# Reading a minibinder's interface with an acetyltransferase

Our target was a GNAT superfamily N-acetyltransferase from Bacteroidota, possibly one domain of it: MQTNQVILKRTSNTETDFKKLISKLDKYLSIVNGEQDAFYAPNNVLDPLDTAVIAYYNNKPVGCGCFKRYDEDSVEIKRMYVDPDLRGRGIASTILNELEKWAKENGFKYTVLETGLKLDDANALYRKQGYEVIENYGQYAGITSSVCMKKTL

We started from this 64-residue minibinder: MMSVEEEARSMTLDEANEFVQENIRRVFGDPPERGKMSRRALRLFARLLRRLLRKGFNFSFGFF

Modelled complex:
Amino acid sequence: MQTNQVILKRTSNTETDFKKLISKLDKYLSIVNGEQDAFYAPNNVLDPLDTAVIAYYNNKPVGCGCFKRYDEDSVEIKRMYVDPDLRGRGIASTILNELEKWAKENGFKYTVLETGLKLDDANALYRKQGYEVIENYGQYAGITSSVCMKKTL
Amino acid sequence: MMSVEEEARSMTLDEANEFVQENIRRVFGDPPERGKMSRRALRLFARLLRRLLRKGFNFSFGFF
């Protein structure tokens, strides 16, 4: 019996492997900007959330995402990331499906999210997964370079 | 001439978001093309990306 090479774990965003994935951006940015800029990055990156998913490939954390309650009926999908070496393998959609399933188990009816207008691969992923464009919400109101989307679970 | 810090502070969130989107594949793509950006542009990118992440912006880096 062949096993799927991608294993999902429901966890929190305080988990070491989740932090490692998010910090990959900080590592590159710290090298470019020097140590003083690194001082300001780590302190307030994550509010604690218990609703995070990590994807593993060959026992290595390679992707993640999380959700946070948005209102009575909705959660917001946040921090979607997959290592670029592993694109085209369906890992992002697999993580997204698990987050959506988890939100539905918790009684939520909708997921909402934001992504950059020019991030074509992300926009295509979400549209393929059943997301539809909605009016920008919250901090994105008036931000013309952001696209907000919603899905009925 | 503005410093990177001054330029970053002068940019709106919308301008920052657009700048990051335009350059994110050069920085983190496969293969990355960082050599096509000046060191100043890379530093500006880093500051703007951190600002957006602190504001809760959801970057799907085009790595799907």
């Amino acid at each position: 019996m062949q096993t799927n090479q991608v294993i999902l774990k429901r966890t929190s965003n305080t988990e070491t492997d989740f932090k490692k994935l998010i910090s990959k951006l900080d590592k590159y940015l710290s090298i470019v900007n020097g140590e003083q800029d690194a001082f300001y990055a780590p302190n307030n990156v994550l509010d604690p959330l218990d609703t995070a998913v990590i994807a593993y490939y060959n026992n290595k954390p390679v992707g993640c995402g999380c959700f946070k309650r948005y209102d009575e009926d909705s959660v917001e999908i946040k921090r979607m990331y997959v290592d670029p070496d592993l694109r085209g393998r369906g890992i992002a959609s697999t993580i997204l499906n698990e987050l959506e399933k988890w939100a539905k188990e918790n009684g939520f009816k909708y997921t909402v999210l934001e992504t950059g207008l020019k991030l074509d691969d992300a926009n295509a992923l979400y549209r393929k997964q059943g997301y539809e464009v909605i009016e920008n919400y919250g901090q994105y109101a008036g931000i013309t370079s952001s696209v907000c989307m919603k899905k009925t679970l | 001439m503005m410093s990177v810090e001054e330029e970053a502070r002068s940019m709106t969130l919308d301008e920052a978001n657009e700048f990051v989107q335009e350059n994110i594949r050069r920085v983190f793509g496969d293969p990355p093309e960082r050599g096509k950006m000046s060191r100043r542009a890379l530093r500006l990118f880093a500051r703007l990306l951190r600002r957006l992440l602190r504001k809760g912006f959801n970057f799907s880096f085009g790595f799907f």

Every structure and binding effect here was inferred by computation rather than observed.

Let's walk around the site. The binder's second helix ran past target residues I143 to S146 and G116 to L119, largely through polar contacts. Its third helix leaned on the target helix carrying L25, L29 and V32. Its tail, from G56 onward, followed the target's K78 to Y81 toward A92, L125 and Y126.

Each design was made from, and compared with, the best one so far, which I'll call the parent. Changes always refer to the binder and came in groups, so any explanation is an inference.

## Design 1

With Q21M/E22D/G56D/F61W, the complex was predicted to be far more loosely bound, and we kept the parent. No reliable binding pose emerged, so we can only ask what was given up. Binder Q21 had hydrogen-bonded to the backbone of target L117, K118 and S145, which methionine cannot reproduce. Binder E22 had formed a salt bridge with target K118, and aspartate has a shorter reach.

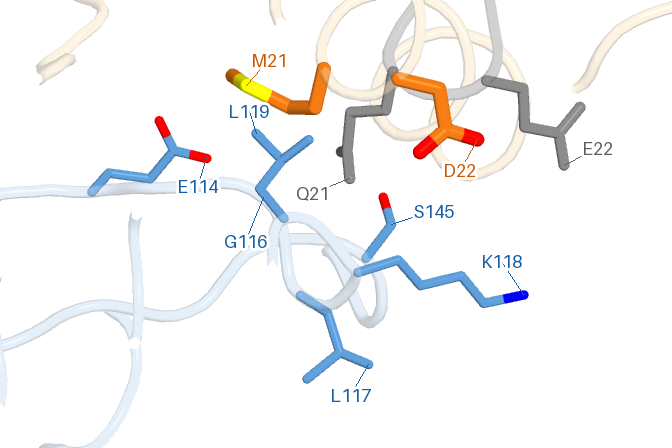
Q21M and E22D near target G116, L117, K118 and S145, with old side chains gray, new ones orange and target residues blue. Here and below, any dashes link polar atoms that lie close in one sampled model; some don't hold up in repeat predictions, and the text doesn't count them.

## Design 2

With M2K/G29F/F61L, the parent was predicted to be far outperformed, and all three changes were carried forward. Binder F29 rested against target P84, where glycine had made no lasting contact; aromatic rings often sit well on proline. Binder L61 still touched target L25 and Y81 and added a backbone hydrogen bond with V82. Either could have helped, whereas position 2 stayed clear of the target.

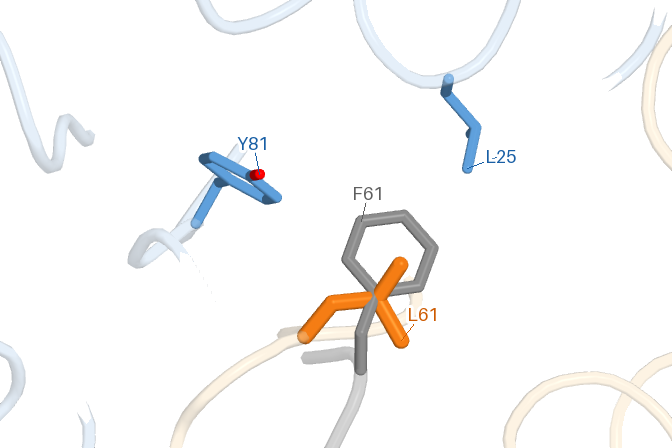
F61L beside target L25 and Y81.

## Design 3

With Q21E/P32A/K55A, the modelled association deteriorated, and the parent stayed. Binder E21 kept hydrogen bonds to the backbone of target L117 and K118 but lost the one to S145. Glutamine both donates and accepts hydrogen bonds, while charged glutamate only accepts, which may explain the loss. Binder A32 had no steady contact, and A55 retained its backbone bond to target Q139.

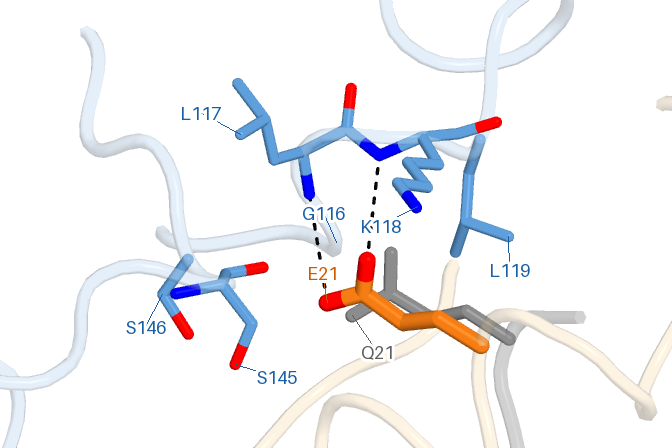
Q21E among target G116, L117, K118 and S145.

## Design 4

With N17D/Q21N/R43S/N58F, the computed complex seemed far more loosely bound, and the changes were dropped. No dependable pose was found. Binder N17 had hydrogen-bonded to target S145 and S146, and binder N58 to E114 and the backbone of R79. Notice that three amides were disturbed together: one lost its donor group, one was shortened and one became a nonpolar ring.

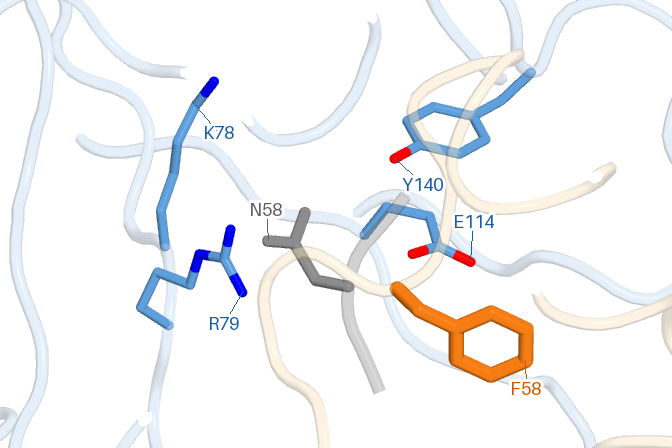
N58F near target K78, R79, E114 and Y140.

## Design 5

With D14M/F57Y/F59N/F64T, the parent remained by far the better predicted binder. Binder D14 had hydrogen-bonded to both side chains and backbone of target T144 and S145; methionine only grazed that loop. In the tail, Y57 lost target I143, N59 traded L119 for contacts with I77, M80 and T115, and T64 shifted to M80. Those new contacts apparently could not replace the old ones.

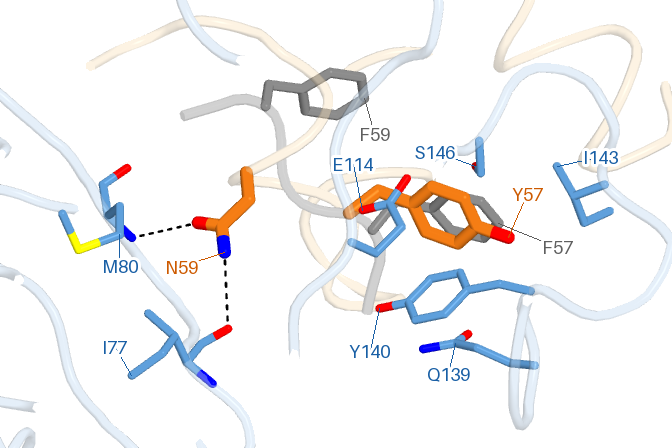
F59N and F57Y near target I77, M80, Y140 and I143.

## Design 6

With F28Y/K36R/S60F/F64H, the association was predicted to improve, and this became the parent. Look at binder position 60. Serine had engaged only target Y126, but phenylalanine nestled among M80, Y81, V82, A92, L125 and Y126. Filling that largely hydrophobic pocket is the likeliest source of the gain.

Binder Y28 kept target L25 and reached Y81, giving up the target's own Y28 and L29. Binder H64 kept a backbone bond with target G88 and touched L125, while R36 made no lasting contact.

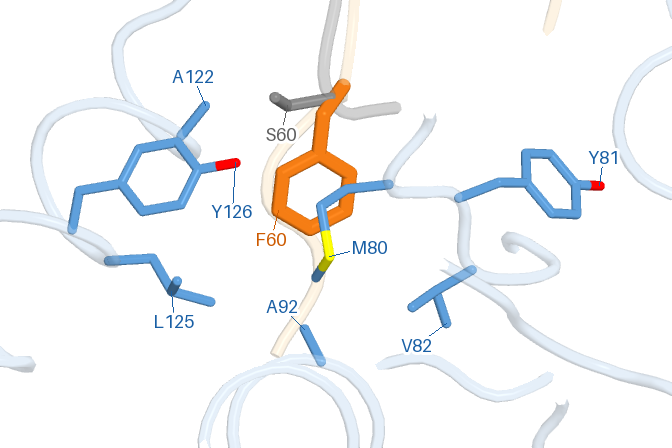
S60F among target M80, Y81, V82, A92, L125 and Y126.

## Design 7

With N17H/Y28L/L49M/F60W, the modelled complex was far more loosely bound, so we kept the parent. Binder W60 touched target M80, L119 and A122 but left the rest of the pocket, suggesting that its double ring was too bulky. Binder L28 lost target Y81, and H17 lost the bond to the backbone of S145. Binder M49 gained target L29, evidently too little to compensate.

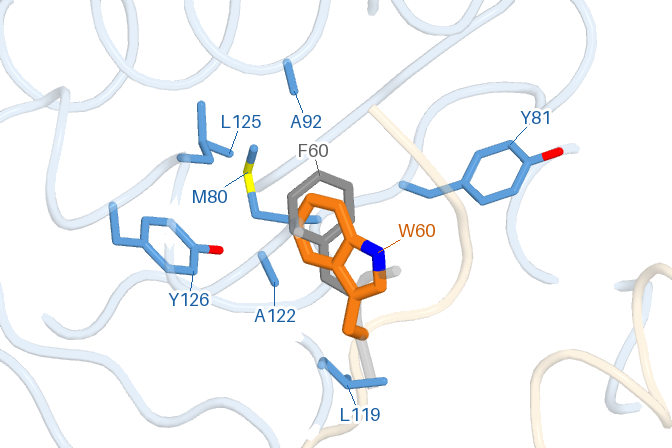
F60W near target M80, L119, A122 and Y126.

## Design 8

With E18V/F29L/R54L/F63T, the parent was roughly matched in predicted binding and stayed in place. Binder V18 gave up the salt bridge with target K118, and T63 lost the snug contact with P84 and R87. Meanwhile binder L29 covered both of those residues, and L54 met target N44. Either the lost contacts mattered little, or the gains offset them.

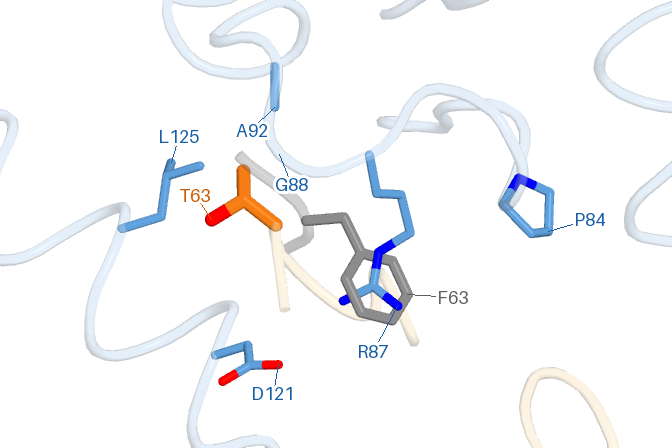
F63T near target P84, R87, G88 and L125.

## Design 9

With Y28W/L49V/F57M, the computed association deteriorated, and none was kept. Binder W28 lost target Y81 while gaining the target's Y28 and P84. The shorter V49 moved from target L25 to L29, and M57 kept Y140 and I143. Elsewhere, binder E18 lost its salt bridge with target K118. Fit may have suffered, but the contacts singled out no cause.

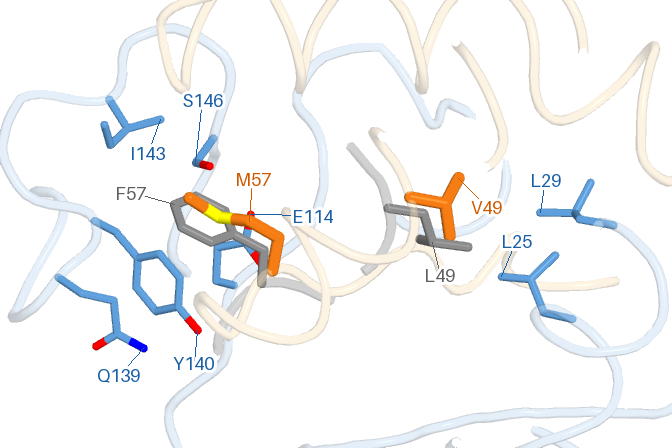
F57M and L49V near target Y140, I143, L25 and L29.

## Design 10

With Q21T/R43Y/L49P/F59Y, the complex was predicted to be far more loosely bound, and the parent stayed. The design settled into no convincing pose. Threonine was probably too short for the backbone bonds of binder Q21. Proline, replacing a leucine that lay against target L25, may also have disrupted the binder's third helix.

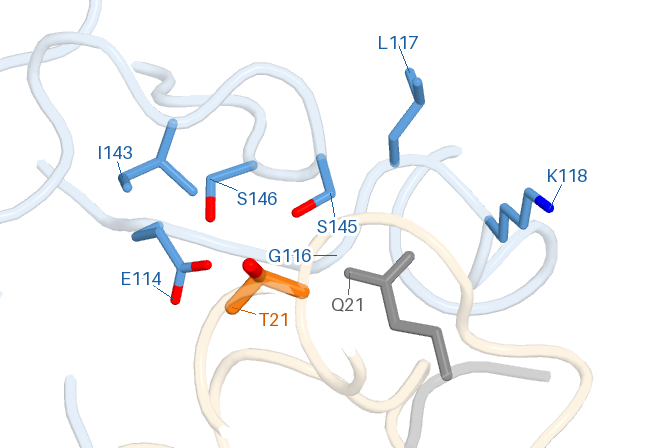
Q21T, overlaid on the parent's pose, near target G116, L117, K118 and S145.

## Design 11

With R25H/Y28F/F60S/H64I, the parent was expected to remain much the better binder. Binder S60 merely brushed target M80, vacating the pocket. Positions 28 and 60 had returned to their starting residues, which supports the value of the earlier changes. But binder H25 also lost the salt bridge with target D121, and I64 the backbone bond with G88, so the pocket cannot take all the blame.

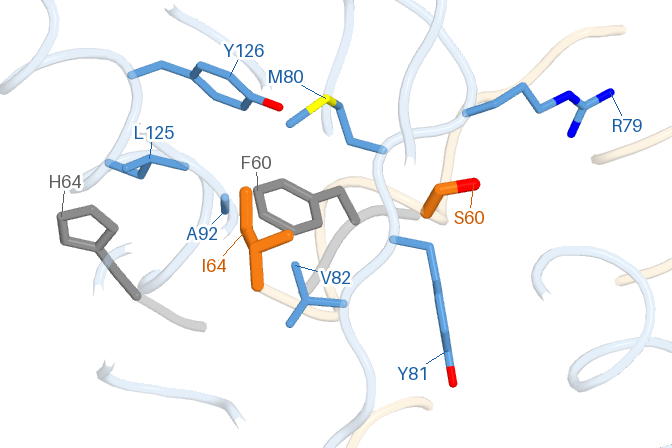
F60S and H64I near target M80, Y81, L125 and Y126.

## Design 12

With V27T/R39I/F45L/G62F, the modelled association deteriorated sharply, and we kept the parent. Binder F62 gained extensive contact with target M80, Y81, V82, A92, A122, L125 and Y126. Why didn't that help? This was the pocket binder F60 already used in the parent, so the rings may have competed and rearranged the tail. Binder N58 lost hydrogen bonds to target E114, and L45 scarcely reached target L29.

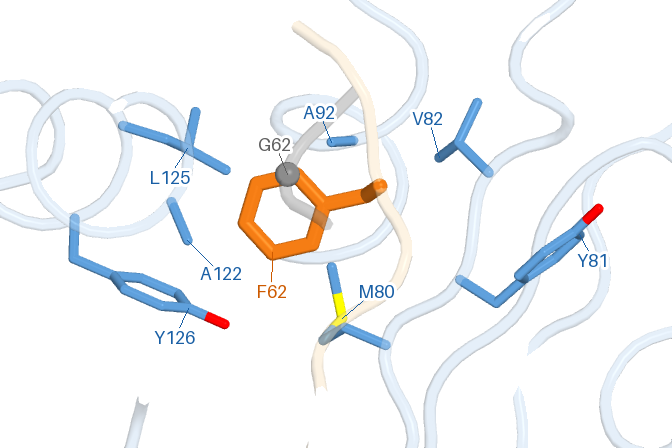
G62F among target M80, Y81, A92 and Y126, with the parent overlaid on the new pose.

## Design 13

With E22R/L42Q/A46G/F63L, the computed complex seemed far more loosely bound, and the changes were discarded. No trustworthy pose appeared. Binder R22 put a positive charge where glutamate had paired with target K118. Binder Q42 and G46 removed nonpolar side chains facing target V32 and L29, and glycine tends to destabilize helices. Position 63 was a weaker suspect, having already tolerated threonine.

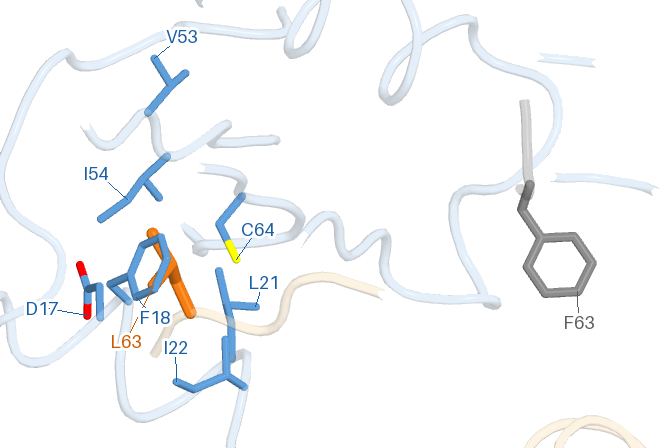
F63L, overlaid on the parent's pose, with target F18, L21, I22 and V53.

## Design 14

With E18M/R50Q/F60Y, predicted binding roughly matched the parent's, and the parent was retained. Binder Y60 occupied nearly the same pocket, exchanging target Y126 for A122, so a single aromatic ring seemed to fit even with a hydroxyl. Binder Q50 traded target P42 for hydrogen bonds with Y40 and N43. Binder M18 lay against target K118 without a salt bridge, again suggesting that this charge was dispensable.

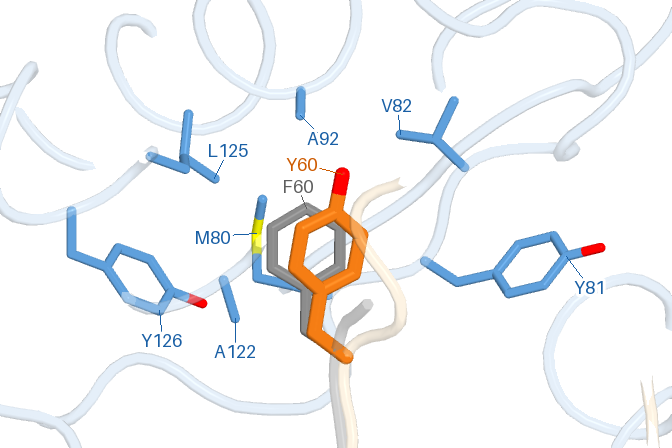
F60Y among target M80, Y81, A122 and Y126.

## Design 15

With I24M/R54P/N58D, the association was predicted to deteriorate greatly, and the parent stayed. There was no reliable pose to inspect. Binder N58 had hydrogen-bonded to target E114, so aspartate would have removed a donor and set two negative charges together. Proline may also have distorted the binder's third helix, and M24 altered a contact with target L25.

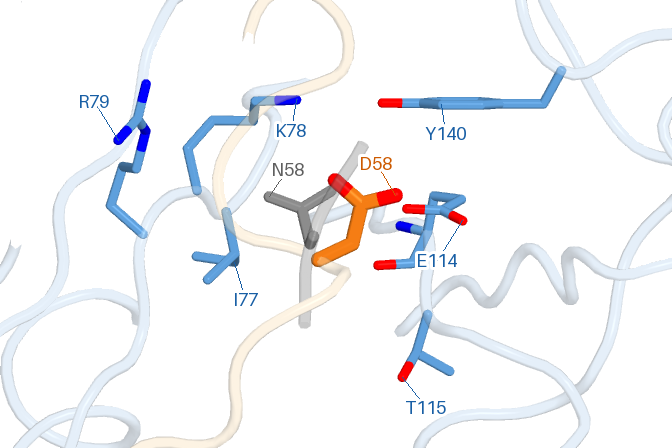
N58D, overlaid on the parent's pose, near target K78, R79 and E114.

## Design 16

With E22H/F29D/F60M, the modelled complex was far more loosely bound, and we kept the parent. Binder M60 lay against target K78, M80 and T115, abandoning most of the pocket; a flexible chain apparently could not stand in for the ring. Binder H22 lost the salt bridge with target K118. Binder D29 formed a new one with target R87, which did not rescue the design.

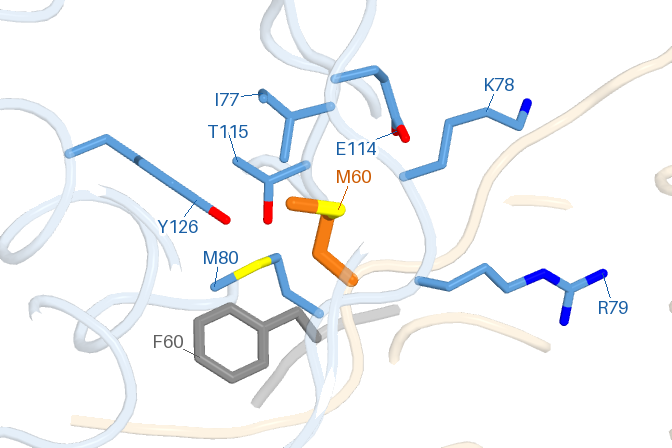
F60M near target K78, M80, T115 and Y126.

## Design 17

With L13M/E22L/L42Y/G62A, the parent remained by far the stronger predicted binder. No credible pose was found. Binder L22 could not form the salt bridge with target K118, while M13 and Y42 altered contacts with target I143 and V32. Binder G62 had hardly touched the target, but its flexibility may have helped the tail lie correctly.

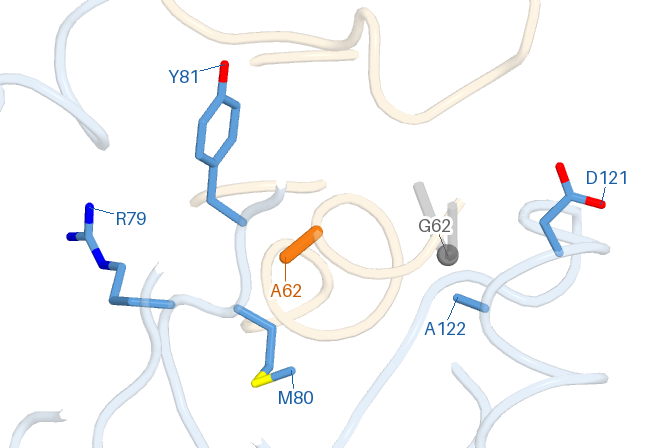
G62A, overlaid on the parent's pose, near target M80, Y81, D121 and A122.

## What this target wanted

The best overall was design 6, carrying M2K/F28Y/G29F/K36R/S60F/F61L/F64H, with a confidently modelled interface and far better predicted binding than the start: MKSVEEEARSMTLDEANEFVQENIRRVYFDPPERGRMSRRALRLFARLLRRLLRKGFNFFLGFH

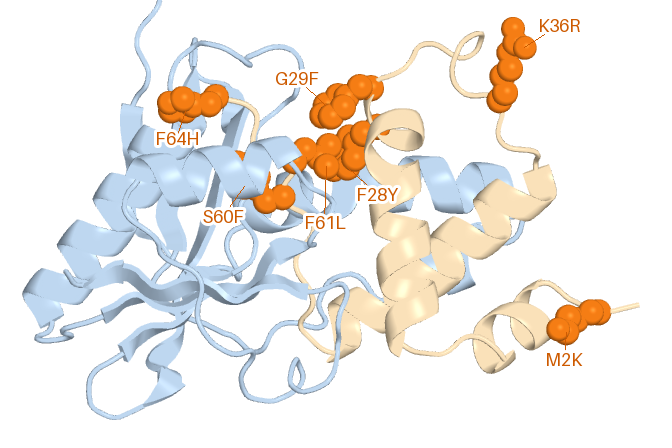
The final complex, with the target pale blue, the binder pale orange and side chains that differ from the start as orange spheres.

So what did the predictions favor? First, a single aromatic ring, phenylalanine or tyrosine, at binder position 60, filling the pocket around target M80, Y81, V82, A92 and L125. Designs with serine, methionine or tryptophan there fared worse.

Second, they favored well-placed polar groups: binder D14 and N17 at the target's T144 to S146, Q21 at the backbone of L117, K118 and S145, E22 opposite K118, and N58 at E114. Every design altering one of these was predicted to bind less well, although other changes always came along.

Third, they favored hydrophobic support: binder Y28 and L49 against target L25, L42 and F45 against V32 and L29, F57 against Y140 and I143, and phenylalanine or leucine at 29 against P84. Binder positions 18 and 50 seemed more forgiving.

The predictions argued against prolines in the third helix, replacing binder G62, and placing like charges opposite target K118 or E114.